Side-chain swaps in a minibinder against MraZ

The site on MraZ, a transcriptional regulator from Alphaproteobacteria, posed a mixed chemical problem. A binder had to cover a helix bearing small alanine and glycine residues while accommodating the charges of nearby arginine, lysine and aspartate side chains.

Target sequence: MALFLSTYVNKIDKKGRVSVPARFRAVLAGKGFDSVVLLPTINGDAIDACGMDVMERLLEKIGGFDPLSEDRESFADALMSDAIELPIDGDGRIMIPLDMLKNAGIDGQCAFVGRGDSFQIWQPEAFEVRKKQARARAAGKRAASSQNGGGDND

Starting minibinder, 93 residues: DEEEEKFRKEANKYEKLIRKNKDEEVLEQFLEFFDKYNNKQWDELDELEDLEDEESEEEAEKLLAEREEDNELFEEIVRVYLENEEDDDDDDD

Backbone model:
């Protein structure tokens, strides 16, 4: 059990408490974690989520930059200022800050969407729209490849 | 109560299967089973907390205690699977 897979929709209460899906808890436990790190997405339409191992790998990547580079300091500041670590409590819940939920448009329910080494937390209808858009792009790409007789430039 | 007893019996069956064989499909079935039970219990807890009377608060406290025990069992079962995944020689002896 190594990957965050599938999509789960759970209720979230007025205080921001939500049950972490059992599969995602099992993946985190296999990595040795009883917490999850949350970070707003670049677009502000969801929340990125991972174990501390992913955060540590990002910090190692930053450390591989030129130590005199301002890019290293800027990336570290952005990650450290926006990221939060939330414990998973004895009932299997996390308490997501209400401002983070508001900025992501999440109320009442949220979708936990597996992404392999990490997952995302979405407003469920917004994720369905994103999923439809992704399928439309994939279908258009296959149709173009069929018309070209082999799809040689994608 | 009766639903909690059924939950624990079923969870113990999954635990035995997982101890006997490292089978990811069995673990996935257990995870789905647990999510369904856990979600039902969250709905009940939310209803009790909305009522805000003394009897509902006492019942909510009992439900929370049961849920903590259920989550301890969940974590134990996952840990058993993970130990079998890492060490094939220790899985049922």
């Amino acid at each position: 059990m190594a990957l965050f897979l599938s999509t789960y929709v759970n209720k979230i209460d007025k205080k921001g408490r939500v049950s972490v899906p059992a599969r995602f808890r099992a993946v985190l436990a296999g990595k040795g974690f009883d917490s999850v790190v949350l970070l707003p997405t670049i677009n502000g339409d969801a929340i990125d989520a991972c174990g501390m191992d992913v955060m540590e790998r990002l910090l190692e990547k930053i450390g591989g930059f030129d130590p005199l580079s301002e890019d290293r300091e800027s990336f570290a500041d952005a990650l450290m200022s926006d990221a939060i670590e939330l414990p998973i409590d004895g009932d299997g819940r996390i308490m997501i800050p209400l401002d983070m939920l508001k900025n992501a448009g999440i109320d009442g329910q949220c979708a936990f969407v597996g992404r392999g080494d990490s997952f995302q937390i979405w407003q469920p209808e917004a994720f369905e729209v994103r999923k439809k858009q992704a399928r439309a792009r994939a279908a258009g790409k296959r149709a173009a490849s069929s018309q070209n007789g082999g799809g040689d430039n994608d | 109560d009766e639903e909690e007893e059924k939950f624990r019996k079923e969870a113990n069956k999954y635990e035995k299967l997982i101890r006997k064989n490292k089978d990811e499909e069995v673990l996935e079935q257990f995870l789905e089973f647990f999510d369904k039970y856990n979600n039902k219990q969250w709905d009940e807890l939310d209803e009790l907390e909305d009522l805000e009377d003394e009897e509902s608060e006492e019942e909510a406290e009992k439900l929370l205690a049961e849920r903590e025990e259920d989550n301890e069992l969940f974590e134990e079962i996952v840990r058993v699977y993970l130990e079998n995944e890492e060490d094939d020689d220790d899985d049922d002896d």

Structures and outcomes were computed rather than measured, with each effect drawn from a comparison of predicted interfaces. The starting binder met the target through its second and third helices. Each step was made on the current lead, the best design up to that point, and compared with it.

Step 1. The swaps W42F in helix 2 and E68K in helix 3 together gave a predicted gain. F42 kept the tryptophan's contacts with target D91 and R93 and added S19. Binder E68 had placed a negative charge beside target D91, whereas K68 rested against that aspartate, although binder E49 now approached the like-charged target D13. Relief of repulsion at D91 and a better ring fit were both plausible causes, but neither swap was tested alone. Both were carried forward.

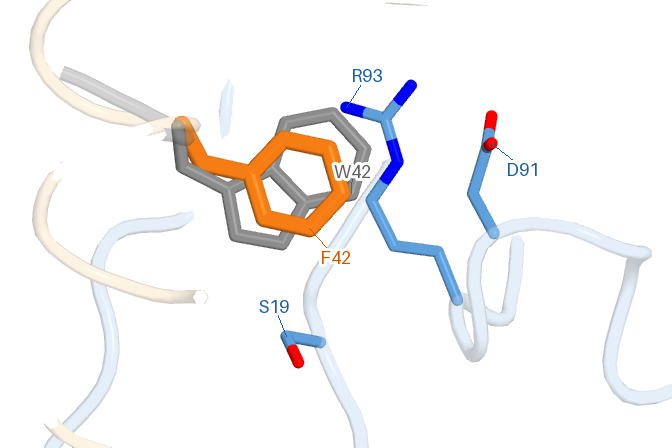
W42F with target S19, D91 and R93, showing the old side chain in gray, the new one in orange and target residues in blue. These views use one predicted model apiece and draw its polar contacts as dashes; only those that persist from model to model count as bonds in the text.

Step 2. L31Y, in helix 2, was predicted to destabilize the complex greatly. The tyrosine lay against target A22, R23 and A26, as the leucine had. Binder R67 gained a hydrogen bond to the backbone of target D91, but binder L27, N39 and L82 lost their contacts with target M1, N10 and A29, respectively. The larger ring may have shifted the binder on the target helix.

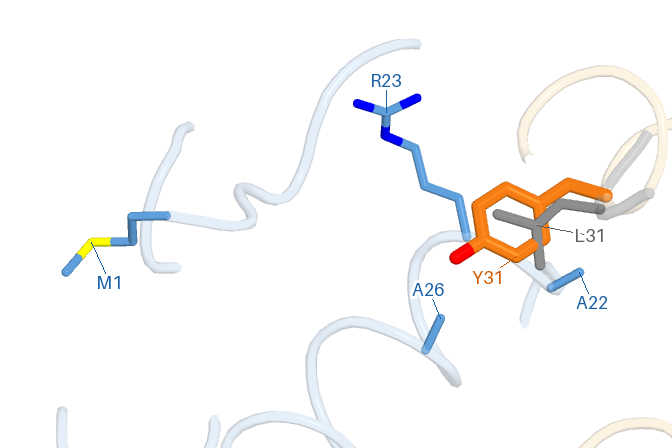
L31Y with target M1, A22, R23 and A26.

Step 3. With F42K, computed binding went down sharply. The phenylalanine had covered target S19, D91 and R93, whereas the lysine lost that packing and put a positive charge near R93. Binder N39 and D43 also parted from target N10 and K11. Trading a flat nonpolar surface for charge repulsion probably explained the decline.

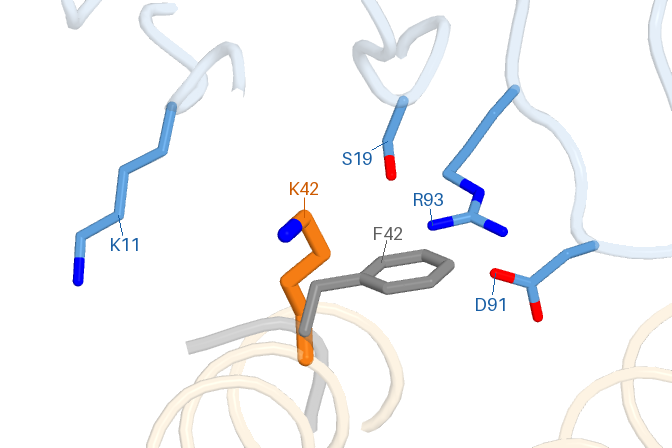
F42K with target K11, S19, D91 and R93.

Step 4. The variant carrying E28N in helix 2 and R67Y in helix 3 was expected to be a much weaker binder. The salt bridge from E28 to target R23 became a hydrogen bond from the neutral asparagine. R67 had only grazed target G90 and D91, and the tyrosine found no consistent partner. Loss of the charge pair was a likely cost, though this step could not separate the swaps.

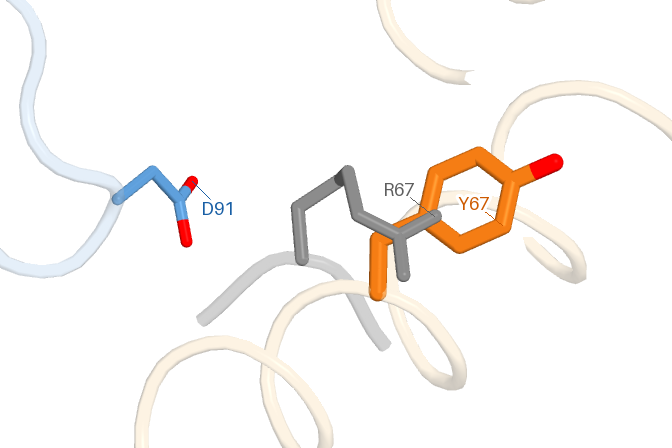
R67Y with target D91.

Step 5. F34G and D35W, both in helix 2, produced a large predicted loss. F34 had lightly touched target A22 and R25, while D35 had sat against P21 and A22 and hydrogen-bonded to the A22 backbone. The variant could not be placed reliably on the target, so its contacts were unknown. Glycine may have loosened the helix, and tryptophan may have been too bulky to replace a small hydrogen-bond acceptor.

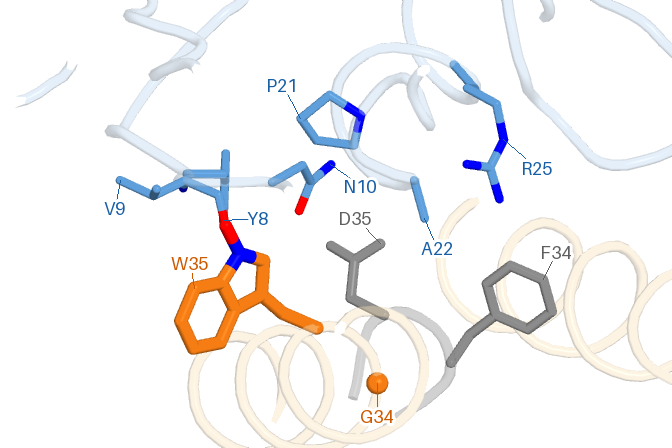
F34G and D35W with target Y8, V9, N10, P21, A22 and R25.

Step 6. Combining L27Y in helix 2 with L64V in helix 3 was expected to hurt considerably. L27 had leaned on target M1, but the tyrosine merely brushed A26. Binder position 64 stayed marginal near target D91. Binder L31 lost target A26, and binder L82 lost A29 and G30, while binder R67 gained a hydrogen bond to the D91 backbone. This suggested poorer seating along the target helix, without showing which swap was responsible.

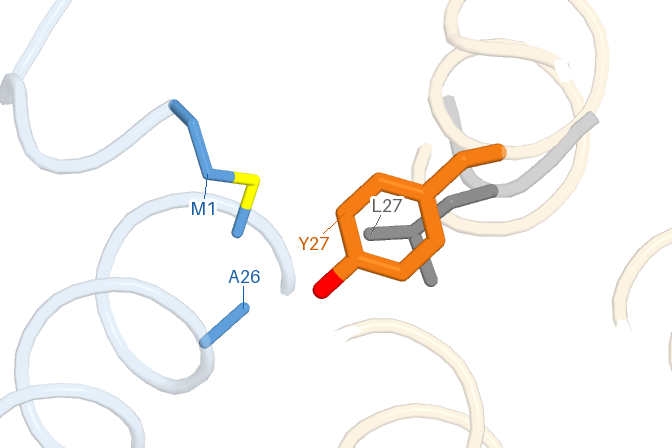
L27Y with target M1 and A26.

Step 7. K68Y left computed binding essentially unchanged, and the current lead kept its lysine. The tyrosine preserved the contact with target D91 and extended to G90, and binder E85 gained a hydrogen bond to the backbone of target M1. The added contacts brought no evident benefit, but the result implied that a positive charge at binder position 68 was dispensable.

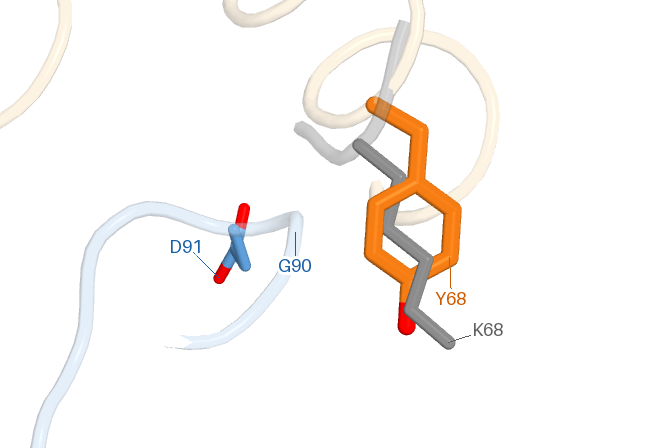
K68Y with target G90 and D91.

Step 8. N71H and V78I, both in helix 3, were predicted to destabilize the complex. Like the asparagine, H71 hydrogen-bonded to target R25 and the backbone of D91, and I78 met target A26 as the valine had. Binder L31, however, lost its contact with A26. Crowding by either larger side chain was possible.

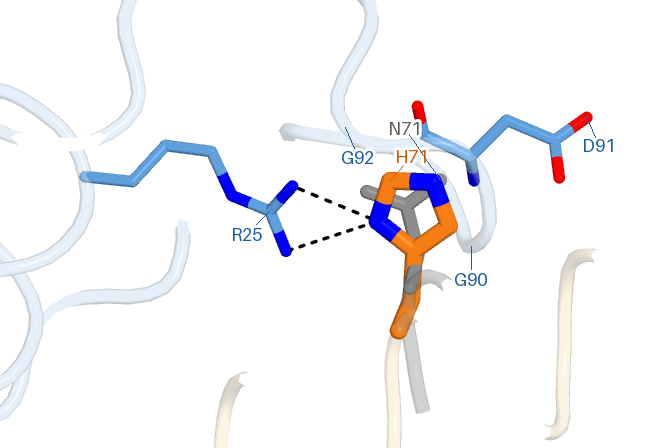
N71H with target R25, G90, D91 and G92.

Step 9. N71H alone gave a predicted loss, so V78I was not needed for a decline. The histidine again retained the asparagine's contacts with target R25 and D91. Elsewhere, binder N39 lost its hydrogen bond to target N10, and binder F42 reached target K11. The local contacts did not explain the result, although the ring may have fitted less easily beside the target loop.

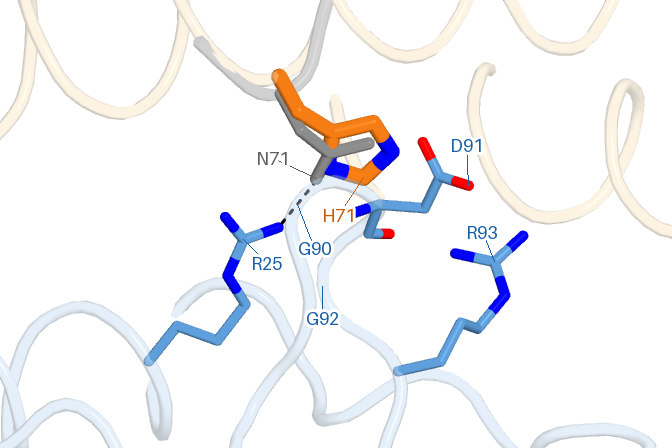
N71H with target R25 and G90 through R93.

Step 10. N71S was predicted to stabilize the complex. The serine kept the hydrogen bond to target R25 and the packing against D91, but its backbone partner changed from D91 to G90. Binder E49 also no longer lay near the negative charge of target D13. Together with the histidine result, this suggested that a smaller polar side chain suited the loop. S71 joined F42 and K68 in the current lead.

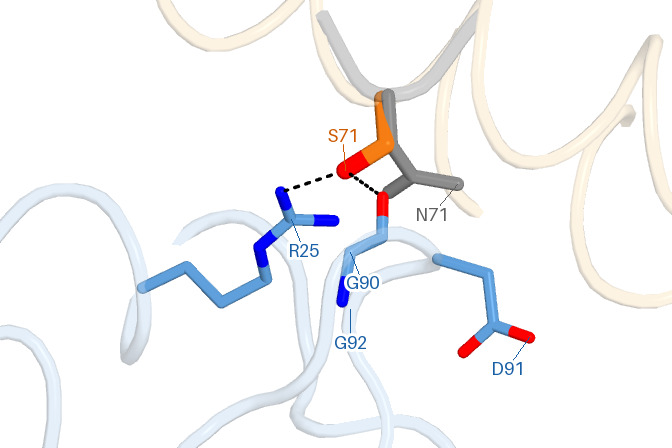
N71S with target R25, G90, D91 and G92.

Step 11. L31Y, now made on the lead containing S71, sent computed binding steeply down. Tyrosine again kept the leucine's contacts with target A22, R23 and A26, and binder L27 again lost target M1. Binder F42 and S71 stopped packing against target D91, while binder R67 moved against D91 and near the like-charged R93. The repeat supported the inference that extra bulk here disturbed the wider interface.

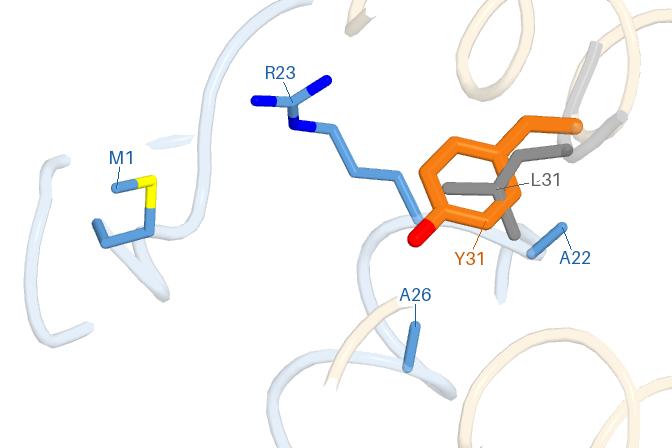
L31Y with target M1, A22, R23 and A26.

Step 12. E75L, in helix 3, was expected to hurt. The glutamate had formed a salt bridge with target R25, whereas the leucine only skimmed R25 and A29. Binder L31 and L82 also lost their contacts with target A26 and A29. A nonpolar side chain apparently offered too little packing to replace the charge pair.

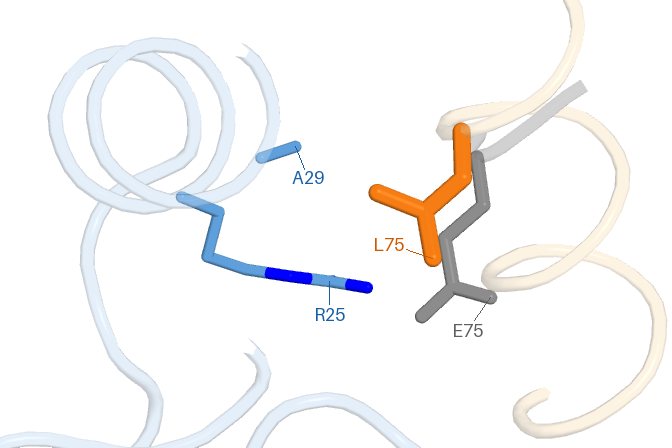
E75L with target R25 and A29.

Step 13. E28D gave a large predicted loss. Aspartate preserved the salt bridge with target R23, so charge alone was not enough. Binder L82 lost target A29, and binder E49 and R67 approached the like charges of target D13 and R93, respectively. Reaching R23 with a shorter side chain may have drawn the binder into a less favorable position.

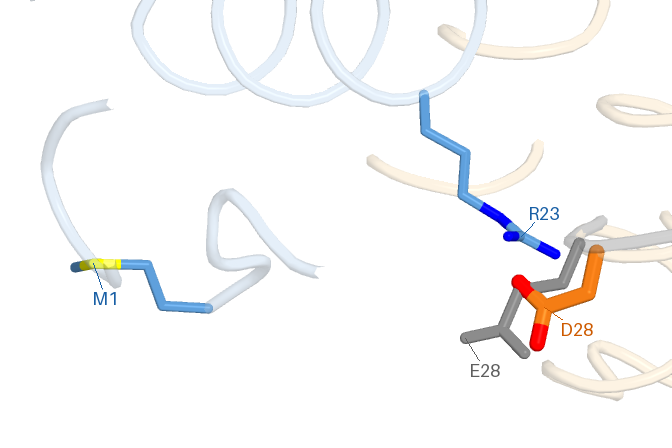
E28D with target M1 and R23.

Step 14. The variant pairing L31Y with F74L, in helix 3, was expected to be a far weaker binder. In the current lead, L31 lay on target A22, R23 and A26, and F74 on A22 and R25. No dependable arrangement of the new complex emerged. The smaller residue at position 74 evidently did not rescue the tyrosine, but its own effect remained unknown.

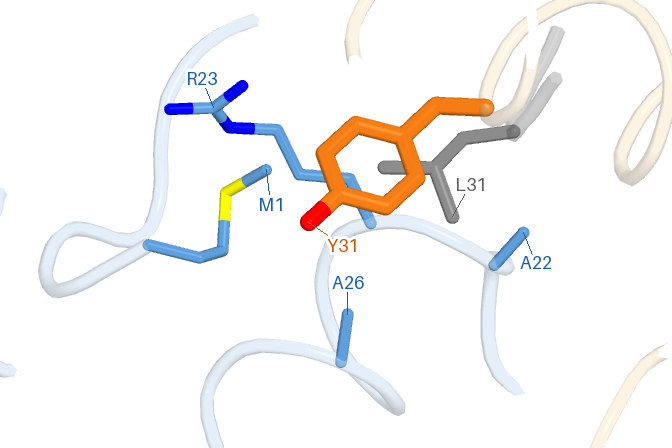
L31Y, laid onto the earlier design's pose, with target M1, A22, R23 and A26.

Step 15. E49Q, in helix 2, was predicted to destabilize the complex markedly. E49 had formed a salt bridge with target R17, and the glutamine made only glancing contact with it. Binder L82 also lost target A29. Because glutamine is close to glutamate in size, the missing charge was the most likely cause.

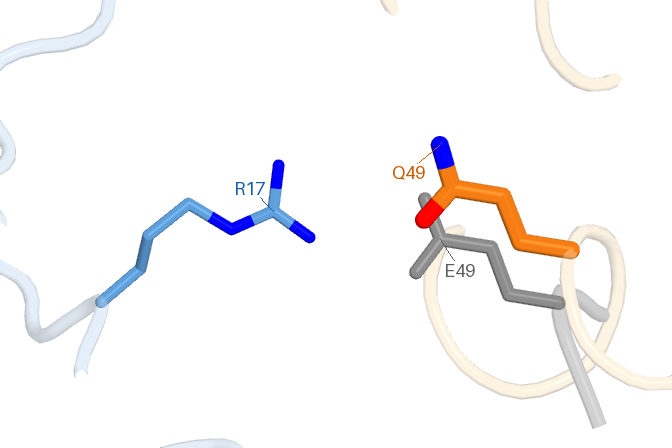
E49Q with target R17.

The best design overall was the lead from step 10, which carried W42F, E68K and N71S. It was expected to be a much stronger binder than the starting design, and its interface was predicted with confidence.

Final sequence: DEEEEKFRKEANKYEKLIRKNKDEEVLEQFLEFFDKYNNKQFDELDELEDLEDEESEEEAEKLLAERKEDSELFEEIVRVYLENEEDDDDDDD

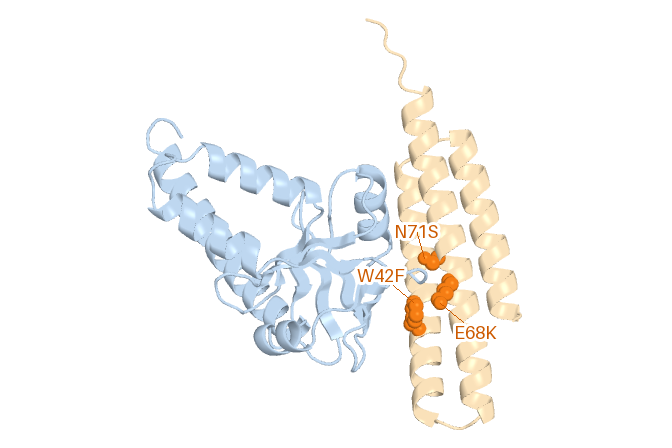
The whole final complex, with the target in pale blue, the binder in pale orange and side chains that differ from the start as orange spheres.

The predictions favored a binder that answered the target's arginines with glutamates: binder E28 with target R23, E49 with R17 and E75 with R25. Length appeared to matter at position 28 even when charge was kept. Along the target helix, the favored design used nonpolar L31, F74, V78 and L82, with L27 against target M1 and hydrogen bonds from D35 and N39 to the target's A22 backbone and N10. Of this group, only L31 was varied alone, and leucine was strongly preferred to tyrosine.

Around target G90 to R93, the predictions favored phenylalanine at binder position 42 and a small hydrogen-bonding serine at 71, and accepted either lysine or tyrosine at 68. They argued against added bulk at binder positions 31 and 71, a positive charge at 42 facing target R93, and removal of the charges paired with the target's arginines. Less certainly, they also disfavored an acidic side chain beside target D91.